# Side-chain swaps in a minibinder against a DUF1488 protein

The target is a DUF1488 domain-containing protein from Burkholderiales.

Target sequence: MSTEAYFHGDSGTVRFWVQLDQAPIGAMVRKETLHYRYRPLAVNDDPLETYRDNAAEIDSAVRRRVAAGSAEPILLRDADIAPRPGAGTGR

Starting binder sequence: MSREELARKLREYREKYRNASPEEAIRLMDEQDREGLPDEINAVEEIPESPEDSPEMRELRRLVREGREQYKRAFRLKREQLRRQRQ

This is the structural model for those sequences.
């Protein structure tokens, strides 16, 4: 989890860093992406708090994007943290 | 924006970053965010490279690579700013 995470108001993103083997990797995620995934019924949810509450999953998404060759800083997309299909959705 | 306009903006930012203090580099990054420049850089990076690319396209790719590196460096400088504010 990044202790330097902050909310960048002008862009509406939470910005943070994910530690990899050799260096931290910069990343950001839009507040709407966090809201839709984690707090869809909330009013006035705090995107930085939402990031901190879910950092393990969010940081893993950043690691997957890096492994896929995306350039730093990583802008996470809705699909990067979308819920996986449940048992009832089939394969 | 047009590729010519993007190239012009990338050259302008290259110059601004050259003499920028860390605080100034962070401000330049914020300015690029407001102009949508990261999205324009992403769009060019998605175009596959081709031996048939024009000289102008090859120059644009060089400018895009440089711009990505400067933005990345500014993003890293922001982390250092935040770390110093904590201790």
């Amino acid at each position: 989890m990044s202790t330097e995470a902050y909310f960048h108001g002008d862009s509406g993103t939470v910005r943070f860093w994910v530690q990899l083997d050799q260096a931290p990797i910069g990343a950001m995620v839009r507040k709407e992406t966090l809201h839709y995934r984690y707090r869809p019924l909330a009013v006035n949810d705090d995107p930085l708090e939402t990031y901190r509450d879910n950092a393990a999953e969010i940081d893993s998404a950043v690691r997957r994007r890096v492994a896929a060759g995306s350039a730093e800083p990583i802008l996470l997309r809705d699909a990067d943290i979308a819920p996986r299909p449940g048992a009832g959705t089939g394969r | 924006m047009s590729r010519e306009e993007l190239a012009r903006k990338l050259r302008e930012y290259r110059e601004k970053y050259r003499n920028a203090s860390p605080e100034e580099a962070i401000r330049l990054m914020d300015e690029q965010d407001r102009e949508g420049l990261p999205d324009e850089i992403n769009a060019v990076e998605e175009i596959p490279e081709s031996p048939e690319d024009s000289p102008e396209m090859r120059e644009l790719r060089r400018l895009v690579r440089e711009g990505r590196e400067q933005y990345k460096r500014a993003f890293r400088l922001k982390r250092e700013q935040l770390r110093r504010q904590r201790q």

All structures and outcomes described here are computed predictions, not experimental measurements.

## Asp30 to Asn, Phe75 to Leu

The first trial swaps binder Asp30 to Asn and Phe75 to Leu, and predicted affinity is lower than for the starting design. Phe75, on helix 4, lies against target Arg15, Trp17, Gly26, Met28 and Pro73. Leucine reaches only Trp17 and Gly26, suggesting it is too small for this patch. On helix 2, Asn30 trades a hydrogen bond to target His8 for one to Arg15.

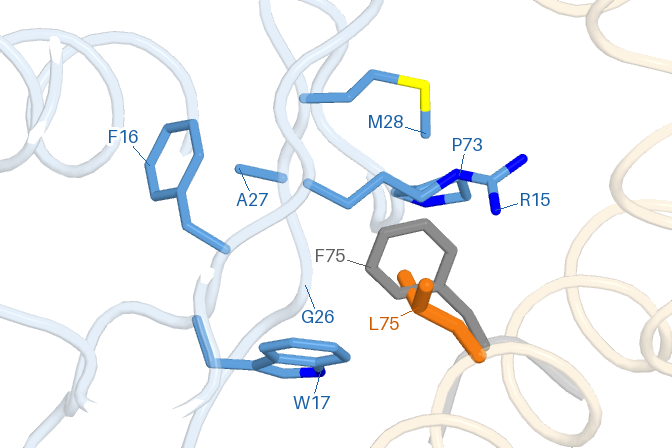
Binder Phe75 to Leu near target Trp17, Gly26 and Met28, with the old side chain gray, the new one orange and target residues blue. In every panel, a dashed line is a polar contact in that particular model; the text follows the consensus of the predictions, so the two can differ.

## Arg34 to Glu, Phe75 to Leu

Pairing Arg34 to Glu with Phe75 to Leu also lowers predicted affinity. Leucine again covers less than the ring does. On helix 2, Arg34's salt bridge to target Asp10 gives way to a close pairing of negative charges, which probably repel. Either swap could be responsible.

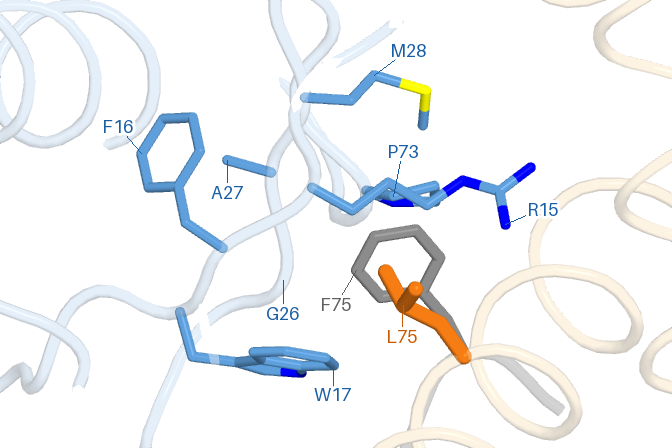
Binder Phe75 to Leu beside target Arg15, Trp17 and Pro73.

## Arg34 to Tyr, Arg76 to Tyr

With binder Arg34 and Arg76 both swapped to Tyr, predicted affinity is lower. Position 76 has no lasting target contact before or after. Tyr34 loses touch with target Asp10 altogether, making the removal of a positive neighbor from this acid the likelier cost.

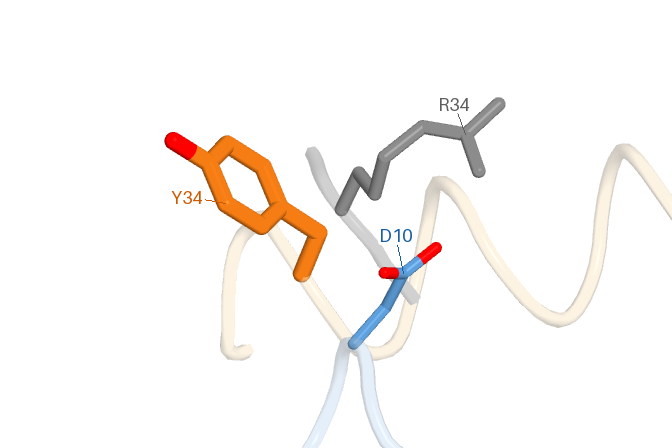
Binder Arg34 to Tyr beside target Asp10.

## Phe75 to Tyr, Lys78 to Met

Swapping Phe75 to Tyr and Lys78 to Met, both on helix 4, gives lower predicted affinity. Tyrosine keeps the ring's packing and adds hydrogen bonds to the backbone of target Phe16 and Ala27. Met78 extends lysine's contact with target Tyr6 to Arg15 and Trp17. These gains do not explain the result, although binder Asp30 and Arg86 lose hydrogen bonds and Leu82 leaves target Glu4.

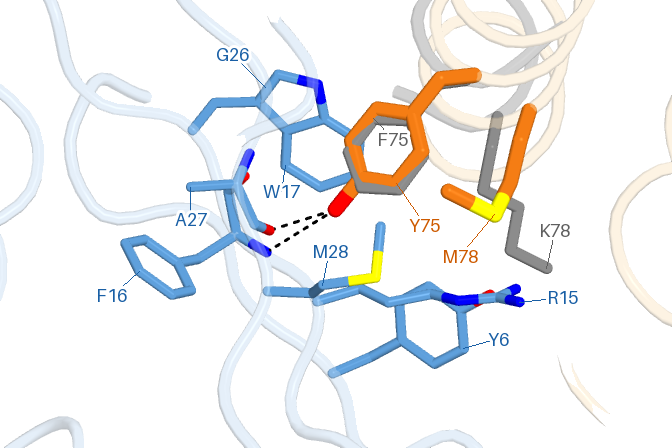
Binder Phe75 to Tyr and Lys78 to Met among target Tyr6, Phe16, Trp17 and Ala27.

## Asp33 to Phe, Lys72 to Pro

Changing Asp33 to Phe and Lys72 to Pro makes predicted affinity much lower. Phe33, on helix 2, contacts target Met28 and Pro73 but forfeits aspartate's salt bridge to Arg15, which binder Asp30 takes up. Pro72 still touches target Glu72, yet proline lacks a backbone amide hydrogen and may disrupt helix 4.

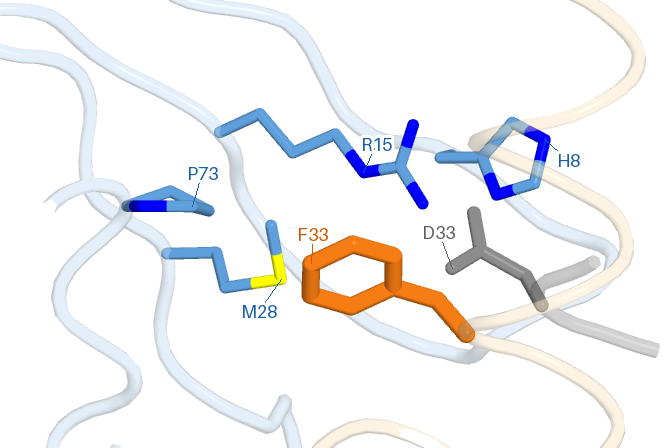
Binder Asp33 to Phe near target Arg15, Met28 and Pro73.

## Phe75 to Met, Arg86 to Pro

The Phe75 to Met and Arg86 to Pro variant has lower predicted affinity. Flexible methionine retains target Arg15, Trp17 and Gly26 but misses Met28 and Pro73, apparently an incomplete substitute for a flat ring. Near the binder's C-terminus, Pro86 drops arginine's hydrogen bond to the backbone of target Thr3.

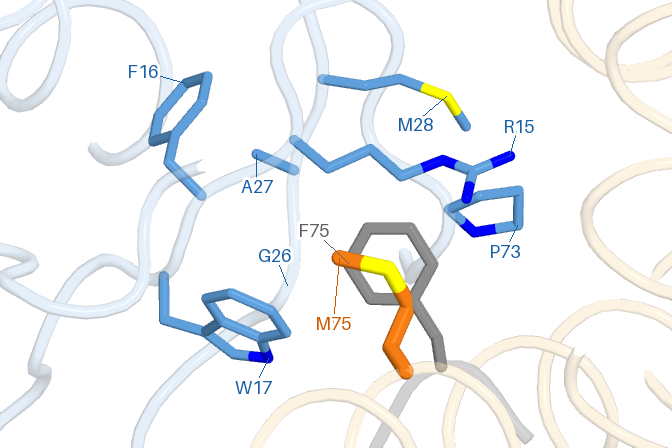
Binder Phe75 to Met beside target Trp17, Met28 and Pro73.

## Pro38 to Phe, Arg76 to Gly

Swapping Pro38 to Phe and Arg76 to Gly yields higher predicted affinity, and this design becomes the incumbent. Pro38, on helix 3, has no stable target contact, whereas phenylalanine settles against target Met28 and Pro73, plausibly burying more nonpolar surface. Position 76 stays out of contact. Binder Arg68 also gains hydrogen bonds to the backbone of target Ala71 and Glu72, and Lys72 gains a salt bridge to Glu72. The trial does not separate the swaps' contributions.

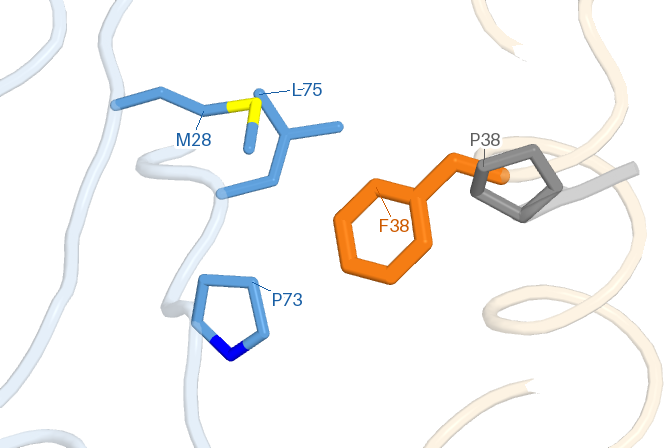
Binder Pro38 to Phe beside target Met28, Pro73 and Leu75.

## Asp30 to Ser, Arg34 to Lys

With Asp30 to Ser and Arg34 to Lys added on helix 2, predicted affinity is higher again, and both are carried forward in the new incumbent. Ser30 preserves the hydrogen bond to target His8 and now touches Asp10. Lys34 stays against Asp10, though without arginine's salt bridge. Removing a negative charge near Asp10 while keeping a positive one may help, but the contacts alone do not account for the gain.

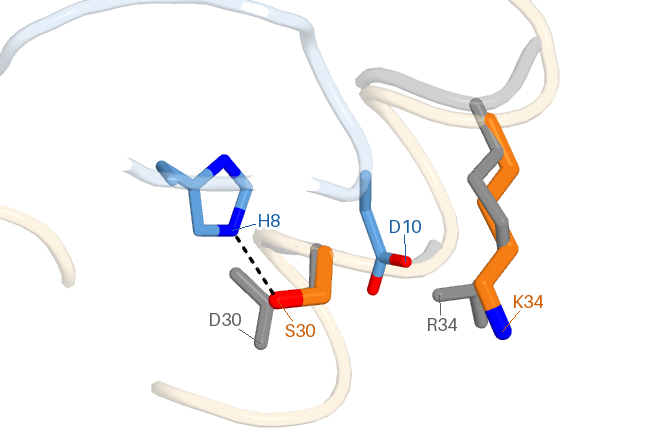
Binder Asp30 to Ser and Arg34 to Lys beside target His8 and Asp10.

## Pro48 to Glu, Arg68 to Trp

Swapping Pro48 to Glu and Arg68 to Trp leaves predicted affinity much lower than the incumbent's. Position 48, in a binder loop, has no steady target contact either way. Arg68, on helix 4, hydrogen-bonds to the backbone of target Ala71, Glu72 and Pro73. Tryptophan lies along this loop but keeps only the bond to Glu72, and binder Lys72 loses its salt bridge. The loop seems to favor arginine's hydrogen-bond donors over bulk.

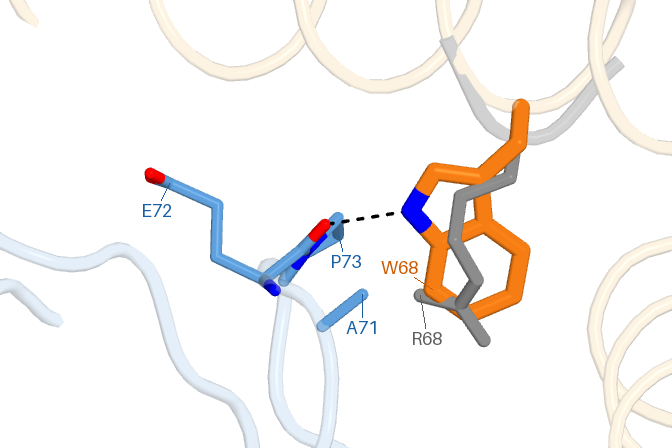
Binder Arg68 to Trp along target Ala71, Glu72 and Pro73.

## Asp33 to Leu, Phe75 to Val

For Asp33 to Leu with Phe75 to Val, predicted affinity is much lower. No reliable binding arrangement emerges, so the new contacts are unknown. Leucine cannot form aspartate's salt bridge to target Arg15, and valine is presumably too short to span the ring's patch.

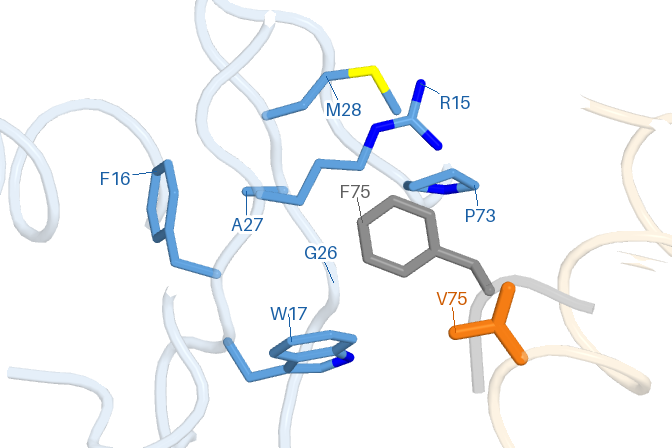
Binder Phe75 to Val, with the variant superimposed on the incumbent's pose, near target Arg15, Trp17 and Met28.

## Lys34 to Arg, Phe38 to Ala

Returning Lys34 to Arg while swapping Phe38 to Ala sharply lowers predicted affinity. Arg34 restores the salt bridge to target Asp10, but alanine cannot reach Met28 or Pro73. The lost packing probably outweighs the recovered charge pair.

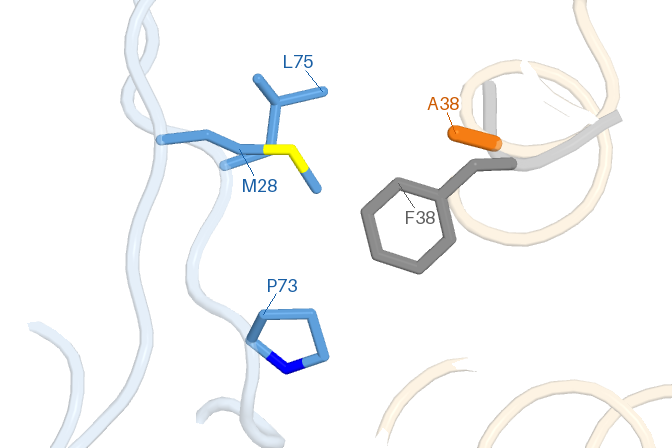
Binder Phe38 to Ala near target Met28, Pro73 and Leu75.

## Ser50 to Gly, Lys72 to Arg

After Ser50 to Gly and Lys72 to Arg, predicted affinity is essentially unchanged, and the incumbent stays. Binder loop position 50 has no persistent target contact in either form. Arg72 touches target Glu72 and Pro73 without lysine's salt bridge, suggesting that this bridge is dispensable.

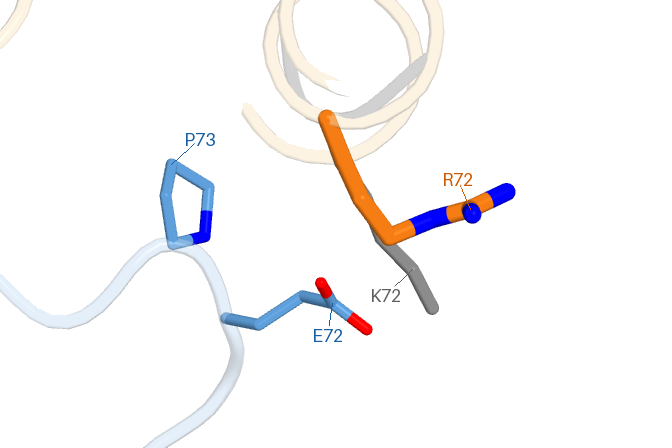
Binder Lys72 to Arg beside target Glu72 and Pro73.

## Asp33 to Gln, Glu46 to Gln

Replacing both Asp33 and Glu46 with Gln gives much lower predicted affinity. Glu46, on helix 3, only grazes target Arg77, and Gln46 loses that contact. Gln33 leaves target His8 and offers Arg15 a neutral hydrogen bond in place of a salt bridge, the likelier loss. Binder Arg68, Tyr71 and Lys72 also shed polar contacts.

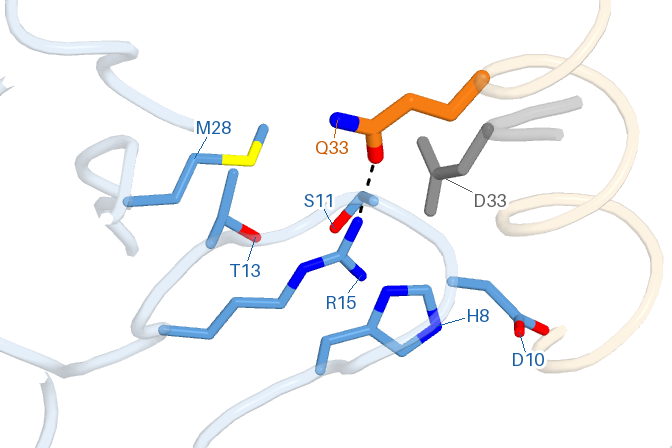
Binder Asp33 to Gln among target His8, Ser11 and Arg15.

## Phe75 to Ala, Arg83 to Val

When Phe75 goes to Ala and Arg83 to Val, predicted affinity is far lower. Alanine merely brushes target Trp17 and Pro73, leaving the ring's patch largely uncovered. Val83, farther along helix 4, still touches target Glu4 but cannot form arginine's salt bridge. Both losses may contribute.

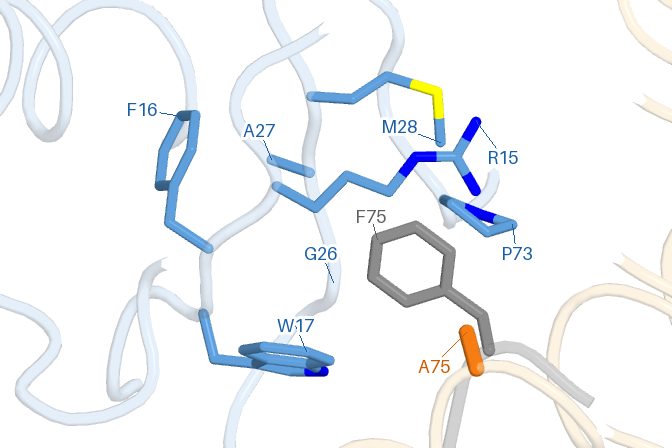
Binder Phe75 to Ala near target Trp17, Met28 and Pro73.

## Phe38 to Tyr, Arg86 to Glu

Swapping Phe38 to Tyr and Arg86 to Glu leaves predicted affinity about level, so neither is kept. Tyrosine preserves packing against target Met28 and Pro73. It gains a hydrogen bond to the Pro73 backbone as binder Arg68 loses its own, possibly an even exchange. Position 86 only skims target Thr3 with either charge.

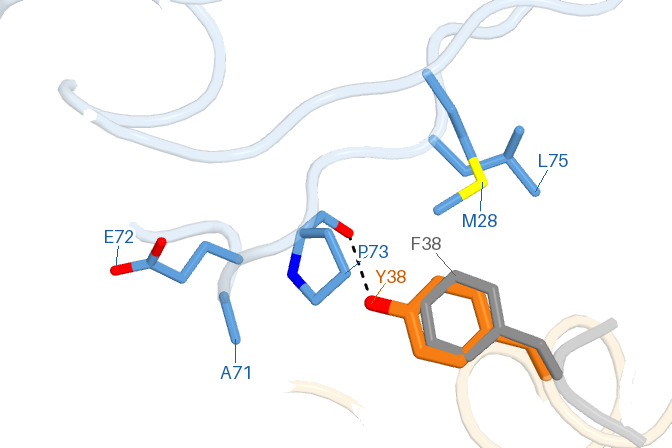
Binder Phe38 to Tyr beside target Met28 and Pro73.

## Asp39 to Lys, Leu82 to Ala

With Asp39 to Lys and Leu82 to Ala, predicted affinity is much lower. The charge reversal on helix 3 removes a salt bridge to target Arg30. On helix 4, alanine gives up leucine's packing against target Glu4, Tyr6 and Trp17. Neither new residue holds a contact, and their costs cannot be separated.

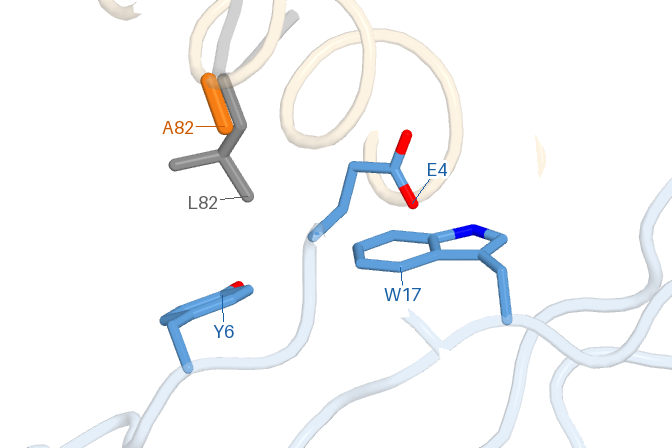
Binder Leu82 to Ala near target Glu4, Tyr6 and Trp17.

## Asp33 to Lys, Phe75 to Met

Combining Asp33 to Lys with Phe75 to Met lowers predicted affinity steeply. Lys33 loses the salt bridge to target Arg15 and sits near target Arg30, where like charges probably repel. Met75 keeps target Trp17, Gly26 and Pro73 but misses Arg15, Ala27 and Met28.

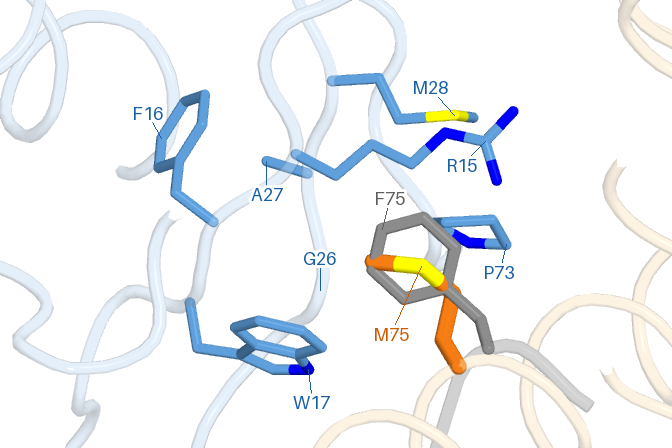
Binder Phe75 to Met among target Arg15, Trp17, Gly26 and Met28.

## Phe38 to Leu, Arg79 to Pro

Swapping Phe38 to Leu and Arg79 to Pro results in much lower predicted affinity. Leu38 touches target Leu75 instead of Met28 and Pro73. Pro79 loses arginine's salt bridge to target Glu4 and its packing against Glu4, Trp17 and Pro24. It may also distort helix 4, since neighboring Lys78 leaves target Tyr6.

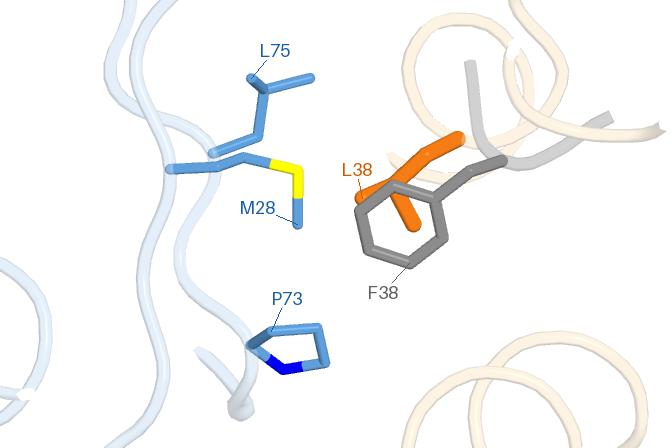
Binder Phe38 to Leu near target Met28, Pro73 and Leu75.

## The final design and the target's preferences

The best design carries Asp30 to Ser, Arg34 to Lys, Pro38 to Phe and Arg76 to Gly. Its predicted affinity is much higher than the starting design's, and its interface is modelled with confidence.

Final binder sequence: MSREELARKLREYREKYRNASPEEAIRLMSEQDKEGLFDEINAVEEIPESPEDSPEMRELRRLVREGREQYKRAFGLKREQLRRQRQ

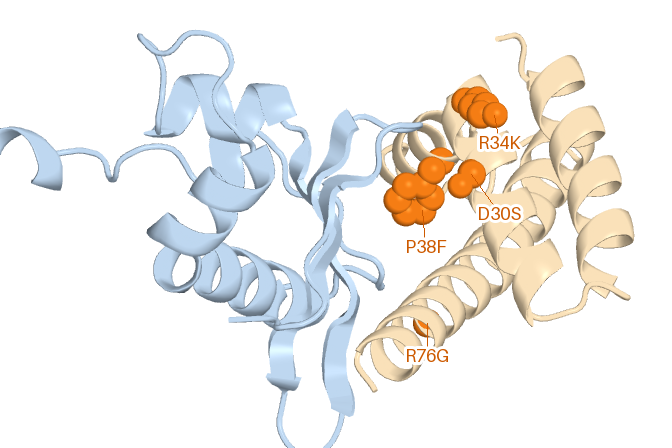
The whole final complex, with the target pale blue, the binder pale orange and side chains that differ from the start as orange spheres.

Because the swaps come in pairs, preferences at single positions are inferences. The predictions favor a nonpolar core: binder Phe75 across the target strands bearing Arg15, Trp17 and Met28, Phe or Tyr at 38 against target Met28 and Pro73, and Leu82 against target Tyr6 and Trp17.

Around that core, they favor acids at binder 33 and 39, facing target Arg15 and Arg30, and arginines at 79 and 83, facing target Glu4. Binder Arg68 suits the backbone of the target's Ala71 to Pro73 loop, with Lys or Arg at 72 alongside. Near target His8 and Asp10, the favored pairing is a small polar Ser30 with a positive Lys34.

The predictions disfavor replacing Phe75, even with tyrosine, shrinking 38 or 82, neutralizing Asp33, placing like charges together, and putting proline within helix 4.